# Nanobody substitutions against a putative pre-16S rRNA nuclease

A tyrosine on an exposed β-strand marked the centre of the site on this target, a putative pre-16S rRNA nuclease from Candidatus Azambacteria. All structures and outcomes below came from computation, with designs compared by interface scores and none tested by experiment.

Target sequence: MKYLGIDYGEKRIGIAVSDDNGMIAFPHATIENISSTLAEIKKICDAEKPVQIVIGMPMLIGEVSPFMRTIRMFGDALARFVQIPVVYENEIFTTKMATRDGAKKNTLDQSSAALILQSWIDRNRKKE

Starting nanobody (VHH): DVQLVESGGGLVQPGGSLRLSCAASGRTFSRNAMGWFRQAPGKEREFVVAISGGGITIDAVSLEGRFTISRDNAKNTVYLQINSLRPEDTAVYYCASIEADILVMSSNEFLYDYWGQGTLVTVSS

A model of the two together, with the target as the first chain:
């Protein structure tokens, strides 16, 4: 079973795809966030055939920001457009790891998508 | 506004089973994603299971499939079936709801718009 990971940005969107067994996330692509974005993601879905889409949700403690609402509108529209279930995953786990280890803040959008997807896989991994 | 009321908690023995109910009032229940979370004493609230408006489910893999969510849209109710209960399952169990597309759900507690008061499940040894 393959999974698709998304790091949503207002200008760019990072895409990650898991291996065929849904165990390891790999960076896949970075695309522009423009009017054709849903169609571009559909092309990736048609090729990779994921059964679940995971969208990162930036973490603000105790609050839902306007940006979080924007991500929900995007993810809800994507789910309807490709007819693949969407789950929103808290990004705090990936951000906390990067900050603690002194990691660079310059992670590529598709690499951020892979961290988001890998975090979800690790929390929701099916046994073989 | 949506109001959520959990019921069915109580004292159970290890290895037993329990079914929790969450009755929803208000509009748009059948489109909402519903989730169960739990909080053990001294611990952070954690995700248990969720179900989308369309009936698609996810669960925390660490719970080994012992927790099953189902929904009855005619009664505006979700259920949590808990099997093979263990002492570490002792917690307050919370029902929560998101207004979202029928294919959408979340394990992220901060996206849930409405929360119940919780029901206590105690597993004795």

Numbering ran sequentially along each chain, without an antibody scheme. At the start, the binder's CDR3 paired backbone to backbone with the target's Val86 and Tyr88 and reached the helix bearing Arg72, Asp76 and Arg80. Each candidate was built from, and compared with, the best design so far, called the current lead.

## 1. p.Ala100Val/p.Asn108Phe/p.Glu109Asp

In the binder's CDR3, Ala100 grazed the target's Arg72 and Asp76, Asn108 rested against its Asn90, and Glu109 had no lasting contact. The candidate was inferior by the score. No reliable binding mode emerged, so contacts could not explain the result.

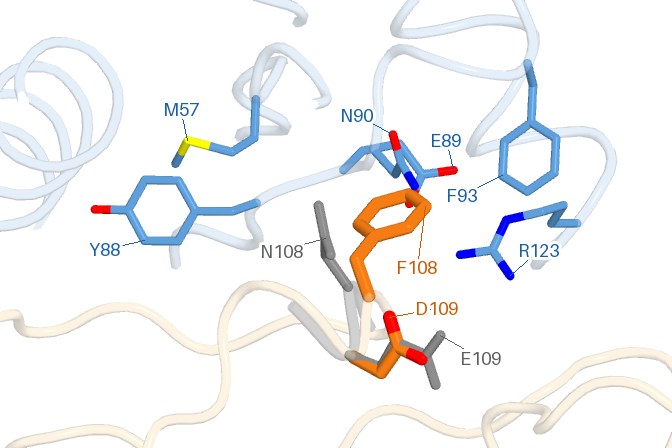
Substitutions p.Asn108Phe/p.Glu109Asp overlaid on the earlier pose near target Met57, Tyr88 and Asn90, with old side chains gray, new ones orange and target residues blue. Throughout, dashed lines are the polar contacts of just the one model drawn; a bond that most other predictions lack is treated as absent in the text.

## 2. p.Phe110Tyr/p.Leu111Phe/p.Asp113Gly

Further along CDR3, Phe110 lay against target Met59, Leu111 met target Met57 and Tyr88, and Asp113 brushed target Arg72. The score rated this candidate inferior, and its placement was uncertain. Glycine may have loosened the loop, or the added hydroxyl may have suited the methionine poorly.

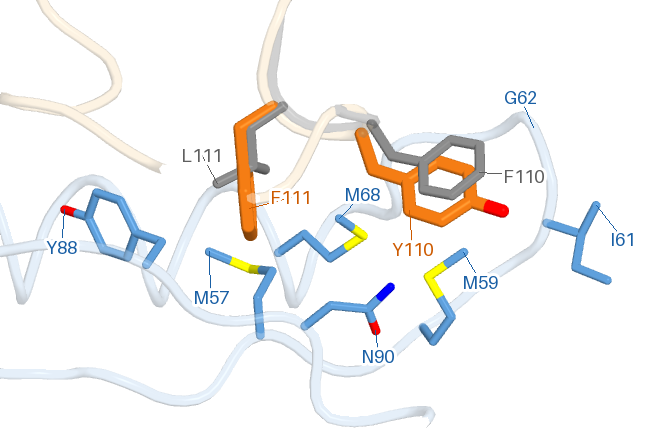
Substitutions p.Phe110Tyr/p.Leu111Phe overlaid on the earlier pose near target Met57, Met59 and Tyr88.

## 3. p.Leu103Phe/p.Ser107Trp/p.Asp113Leu

The binder's Leu103 touched target Ala79 and Gln83 and paired with the Val86 backbone. Ser107 hydrogen-bonded to target Glu89, while Asp113 only skimmed Arg72. The result was inferior, with no dependable pose. Large rings at both ends of the paired segment may have crowded it.

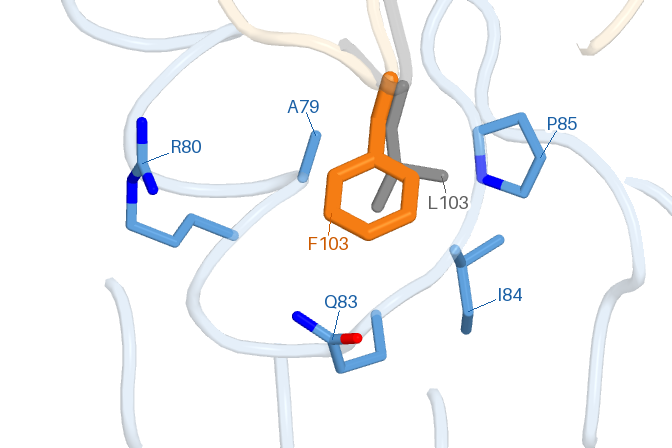
Substitution p.Leu103Phe beside target Ala79, Arg80 and Gln83.

## 4. p.Glu99Pro/p.Met105Leu/p.Ser107Asp

In CDR3, the Glu99 backbone hydrogen-bonded to target Arg72, and Ser107 bonded to target Glu89. Met105 paired with target Val86 and Tyr88 while covering Val87. This combination scored as inferior and was not placed convincingly. Aspartate may have repelled Glu89, and proline may have distorted the loop.

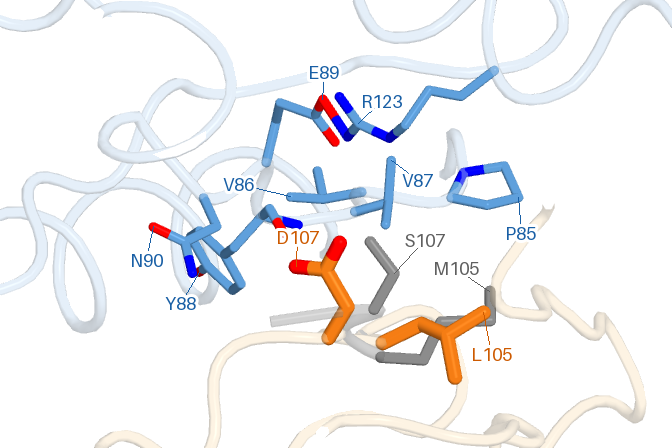
Substitutions p.Met105Leu/p.Ser107Asp near target Val87, Tyr88 and Glu89.

## 5. p.Ala100Val/p.Asn108Phe

These CDR3 substitutions returned without p.Glu109Asp, replacing the alanine near target Arg72 and Asp76 and the asparagine against target Asn90. By the score, the pair was inferior. Its pose was unresolved too, so p.Glu109Asp was not needed to account for candidate 1.

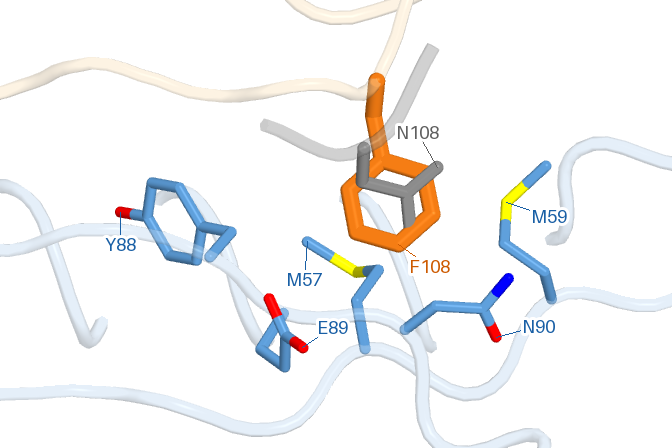
Substitution p.Asn108Phe near target Met57, Met59 and Asn90.

## 6. p.Ala100Asn/p.Met105Ile/p.Leu111Phe

Binder Ala100 lay at the fringe of the target helix, Met105 ran along the target's Val86 to Tyr88, and Leu111 touched its Met57 and Tyr88. The candidate proved inferior, and the starting design remained the current lead. With no trustworthy complex to inspect, one guess was that branched isoleucine fitted over Val87 less easily than flexible methionine.

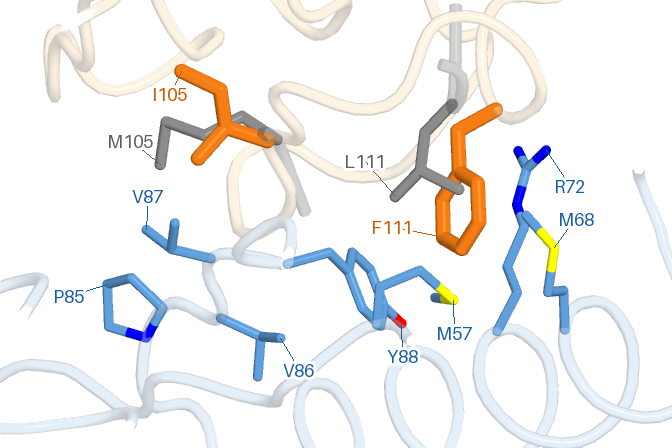
Substitutions p.Met105Ile/p.Leu111Phe near target Met57, Val87 and Tyr88.

## 7. p.Asn32Tyr/p.Ala100Val/p.Asn108Phe

Asn32, in the binder's CDR1, had no persistent target contact. Its substitution joined those at Ala100, near target Arg72 and Asp76, and Asn108, against target Asn90. This candidate was far superior by the score and became the current lead, carrying all three substitutions forward.

Phe108 reached target Met57 as well as Asn90, and Val100 grazed Asp76. Binder Ile98 gained contact with Arg72, and the Asp101 backbone bonded to Asp76. Val104 shifted from Asp76 to Val86, while Ser106 lost its bond to the Tyr88 backbone.

Only p.Asn32Tyr separated this candidate from candidate 5, so it made the difference in this background. Contacts did not explain why, since Tyr32 made no steady ones with the target. It may have supported the shape of CDR3 from within the nanobody.

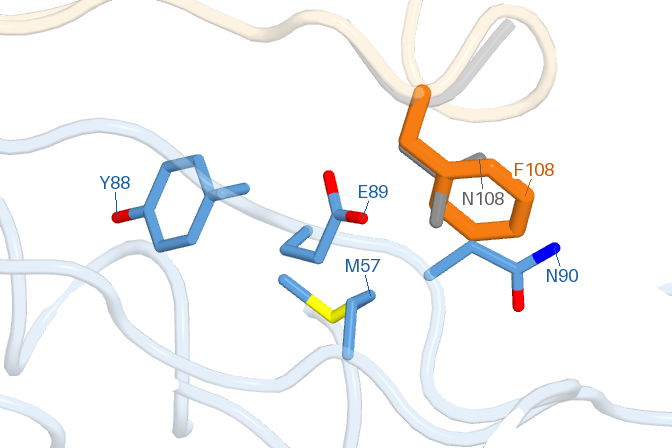
Substitution p.Asn108Phe among target Met57, Tyr88, Glu89 and Asn90.

## 8. p.Met105Phe/p.Asp113Asn

In the current lead's CDR3, Met105 still paired with the target strand over Val87, and Asp113 now formed a salt bridge with target Arg72. The candidate came out far inferior, lacking a credible pose. Neutral asparagine could not keep the charge pairing, and a rigid ring may have disturbed the strand.

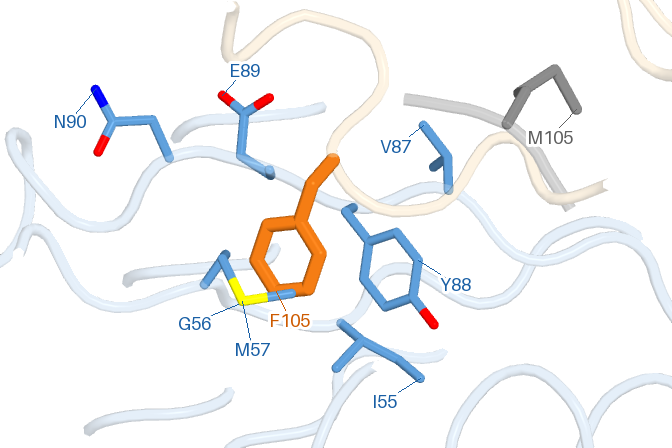
Substitution p.Met105Phe overlaid on the earlier pose near target Met57, Val87 and Tyr88.

## 9. p.Leu103Ser/p.Ser107Tyr

Binder Leu103 contacted target Ala79, Gln83 and the Val86 backbone, while Ser107 hydrogen-bonded to Glu89 and the Tyr88 backbone. The score placed this pair far below the current lead. No firm pose was found; plausibly, serine gave up nonpolar packing at 103 while tyrosine overfilled a snug polar spot at 107.

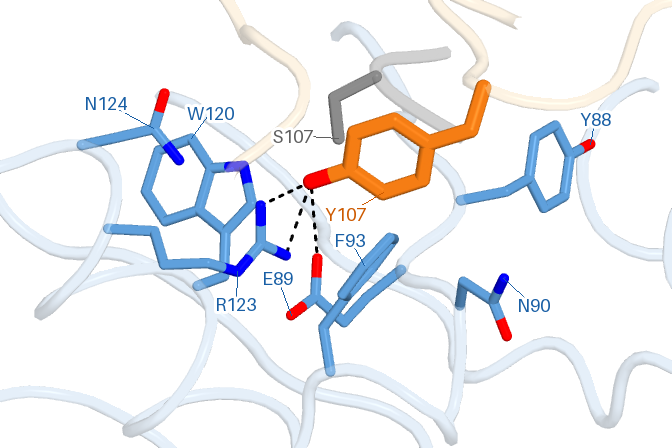
Substitution p.Ser107Tyr near target Tyr88, Glu89 and Trp120.

## 10. p.Ile56Leu/p.Phe108Gln

Ile56 in CDR2 sat against target Pro85, and Phe108 in CDR3 against target Met57 and Asn90. The outcome was far inferior, with the binding mode undetermined. Glutamine may have surrendered useful aromatic packing, although the altered branching at 56 could also have mattered.

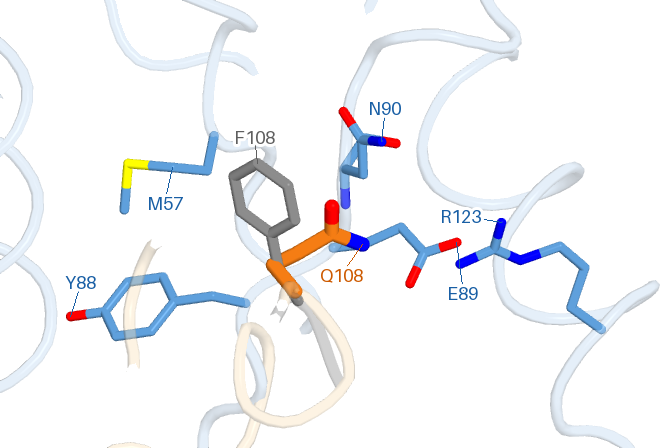
Substitution p.Phe108Gln overlaid on the earlier pose near target Met57 and Asn90.

## 11. p.Asp101Glu/p.Leu111Trp

In CDR3, Asp101 leaned on target Asp76, bonded to it through its own backbone, and formed a salt bridge with target Arg80. Leu111 touched target Met57 and Tyr88. Superior by the score, this candidate became the current lead with both substitutions retained.

Glu101 kept the packing and salt bridge but lost the backbone bond. Trp111 stayed on Tyr88 and exchanged Met57 for target Met68 and Ile71. Binder Phe47 gained target Asn124, Ile58 gained Trp120, and Ser106 recovered its bond to the Tyr88 backbone. Ser107 lost its side-chain bond to that backbone, Leu103 left Ala79, and Phe108 left Met57. The broad indole probably filled the hydrophobic patch between helix and strand more fully, though neither substitution was tested alone.

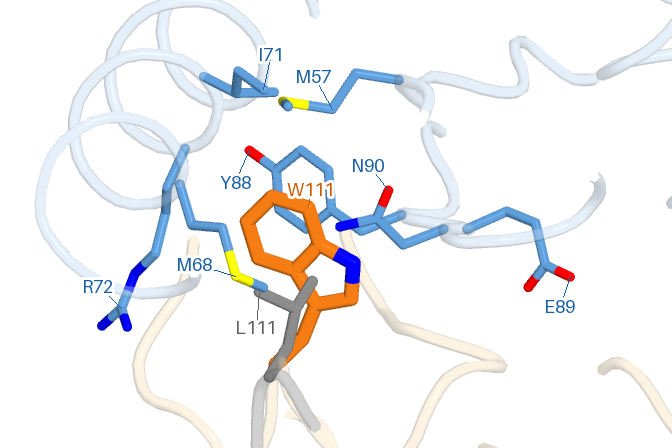
Substitution p.Leu111Trp among target Met68, Ile71 and Tyr88.

## 12. p.Ile58Asn/p.Glu99Thr

CDR2's Ile58 nestled against target Val87, Trp120 and Arg125, and the backbone of CDR3's Glu99 bonded to target Arg72. The score judged the candidate far inferior. It had no reliable pose, perhaps because a polar amide suited the largely hydrophobic surface around position 58 poorly.

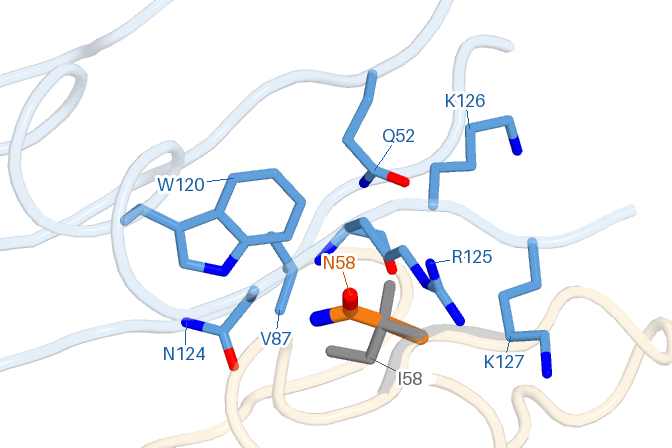
Substitution p.Ile58Asn overlaid on the earlier pose near target Val87, Trp120 and Arg125.

## 13. p.Ser106Ala/p.Trp111Met

Binder Ser106 hydrogen-bonded to the target's Tyr88 backbone, and Trp111 covered its Met68, Ile71 and Tyr88. This candidate was far inferior and could not be placed with confidence. Losing the hydroxyl, the broad ring or both was the likely cause.

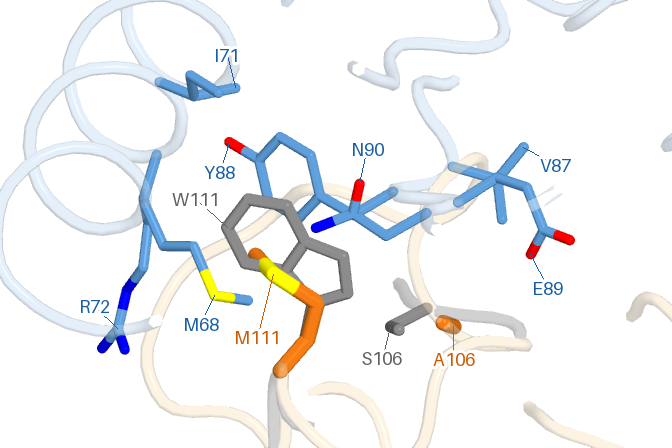
Substitutions p.Ser106Ala/p.Trp111Met overlaid on the earlier pose near target Met68, Ile71 and Tyr88.

## 14. p.Leu103Ser/p.Ser106Arg

In CDR3, Leu103 touched target Gln83 and paired with Val86, while Ser106 bonded to the target's Tyr88 backbone. A far inferior score followed, without a settled pose. Arginine was probably too long to replace a hydroxyl so close to the strand, though p.Leu103Ser, shared with candidate 9, may have sufficed.

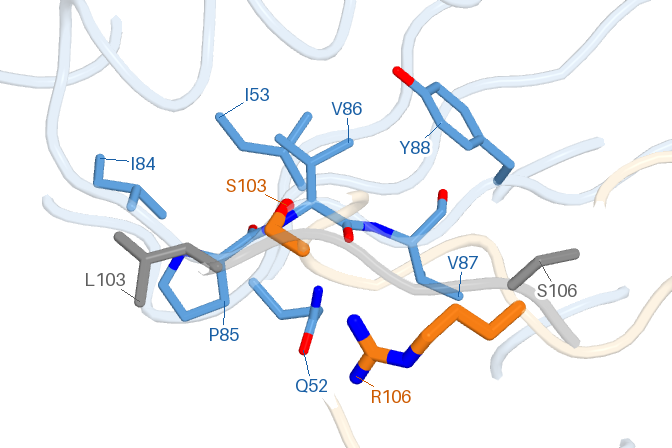
Substitutions p.Leu103Ser/p.Ser106Arg overlaid on the earlier pose near target Pro85, Val86 and Tyr88.

## 15. p.Asp59Ser/p.Glu99Asn/p.Ser107Gly

Asp59 in CDR2 paired with the target's Arg125 backbone and formed salt bridges with Arg125 and Lys127. In CDR3, Glu99 bonded through its backbone to target Arg72, and Ser107 bonded to the Tyr88 backbone, Glu89 and Trp120. By the score the candidate was far inferior, and its pose was uncertain. Removing the charge at 59 and the hydroxyl at 107 probably stripped away polar anchors.

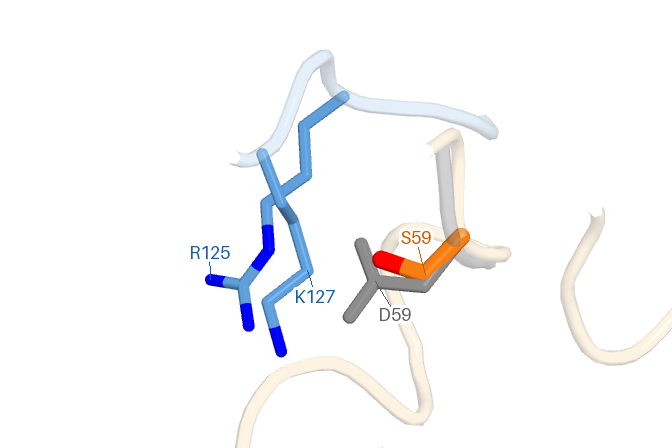
Substitution p.Asp59Ser overlaid on the earlier pose near target Arg125 and Lys127.

## 16. p.Ile56Val/p.Ser107Phe/p.Phe108Trp

Binder Ile56 touched target Pro85, Ser107 bonded to Tyr88, Glu89 and Trp120, and Phe108 lay across target Met59, Glu89, Asn90 and Glu91. The candidate ranked as far inferior, with no dependable binding mode. Phenylalanine could not supply serine's side-chain hydrogen bonds, and adjacent bulky rings may have crowded the loop.

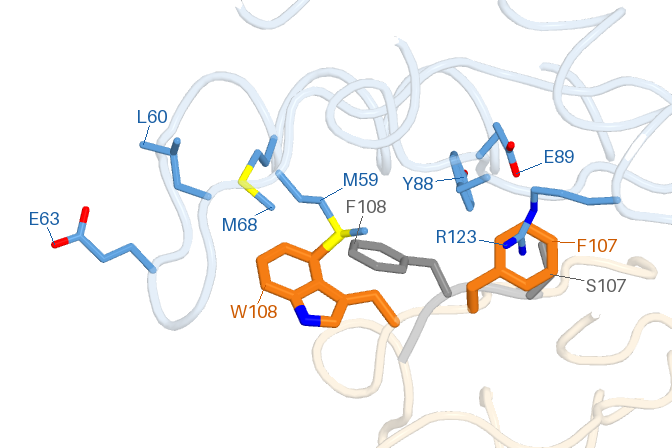
Substitutions p.Ser107Phe/p.Phe108Trp near target Met59, Tyr88 and Glu89.

## What the predictions favored

Candidate 11 was the best overall, far superior to the start by the score and with a confidently predicted interface. It carried p.Asn32Tyr/p.Ala100Val/p.Asp101Glu/p.Asn108Phe/p.Leu111Trp.

Final sequence: DVQLVESGGGLVQPGGSLRLSCAASGRTFSRYAMGWFRQAPGKEREFVVAISGGGITIDAVSLEGRFTISRDNAKNTVYLQINSLRPEDTAVYYCASIEVEILVMSSFEFWYDYWGQGTLVTVSS

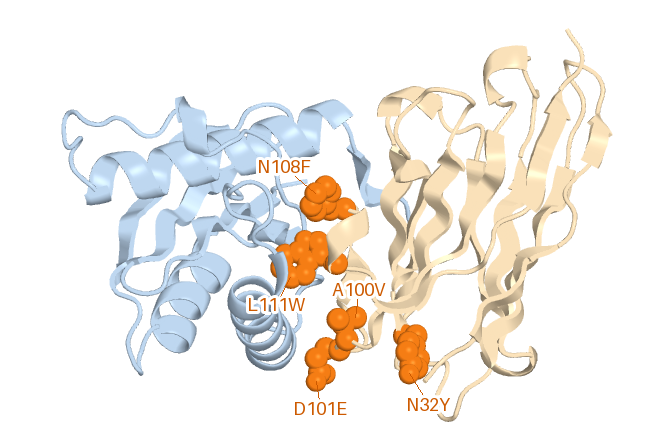
The final complex, with the target pale blue, the binder pale orange and side chains differing from the start as orange spheres.

The predictions favored a binder that paired with two target strands: CDR3 residues 103, 105 and 107 along Val86 to Tyr88, and residues 57, 59 and 61 along Arg123 to Lys127. The preferred CDR3 segment kept leucine at 103, flexible methionine at 105, and small hydroxyl-bearing serines at 106 and 107.

Around it, the models favored tryptophan at 111 against target Met68, Ile71 and Tyr88, phenylalanine at 108 by target Asn90, and isoleucines at 56 and 58 against target Pro85 and Trp120, respectively. Acidic binder residues matched the target's basic ones: Asp59 with Arg125 and Lys127, Glu101 with Arg80, and Asp113 with Arg72. Binder Tyr32 mattered, apparently indirectly.

Because substitutions came in groups, most cautions remained inferences. The predictions disfavored candidates that replaced Glu99 or Met105, removed the acid at 59 or 113, made 58 or 103 polar, or exchanged the serines at 106 and 107 for bulky, charged or hydroxyl-free residues.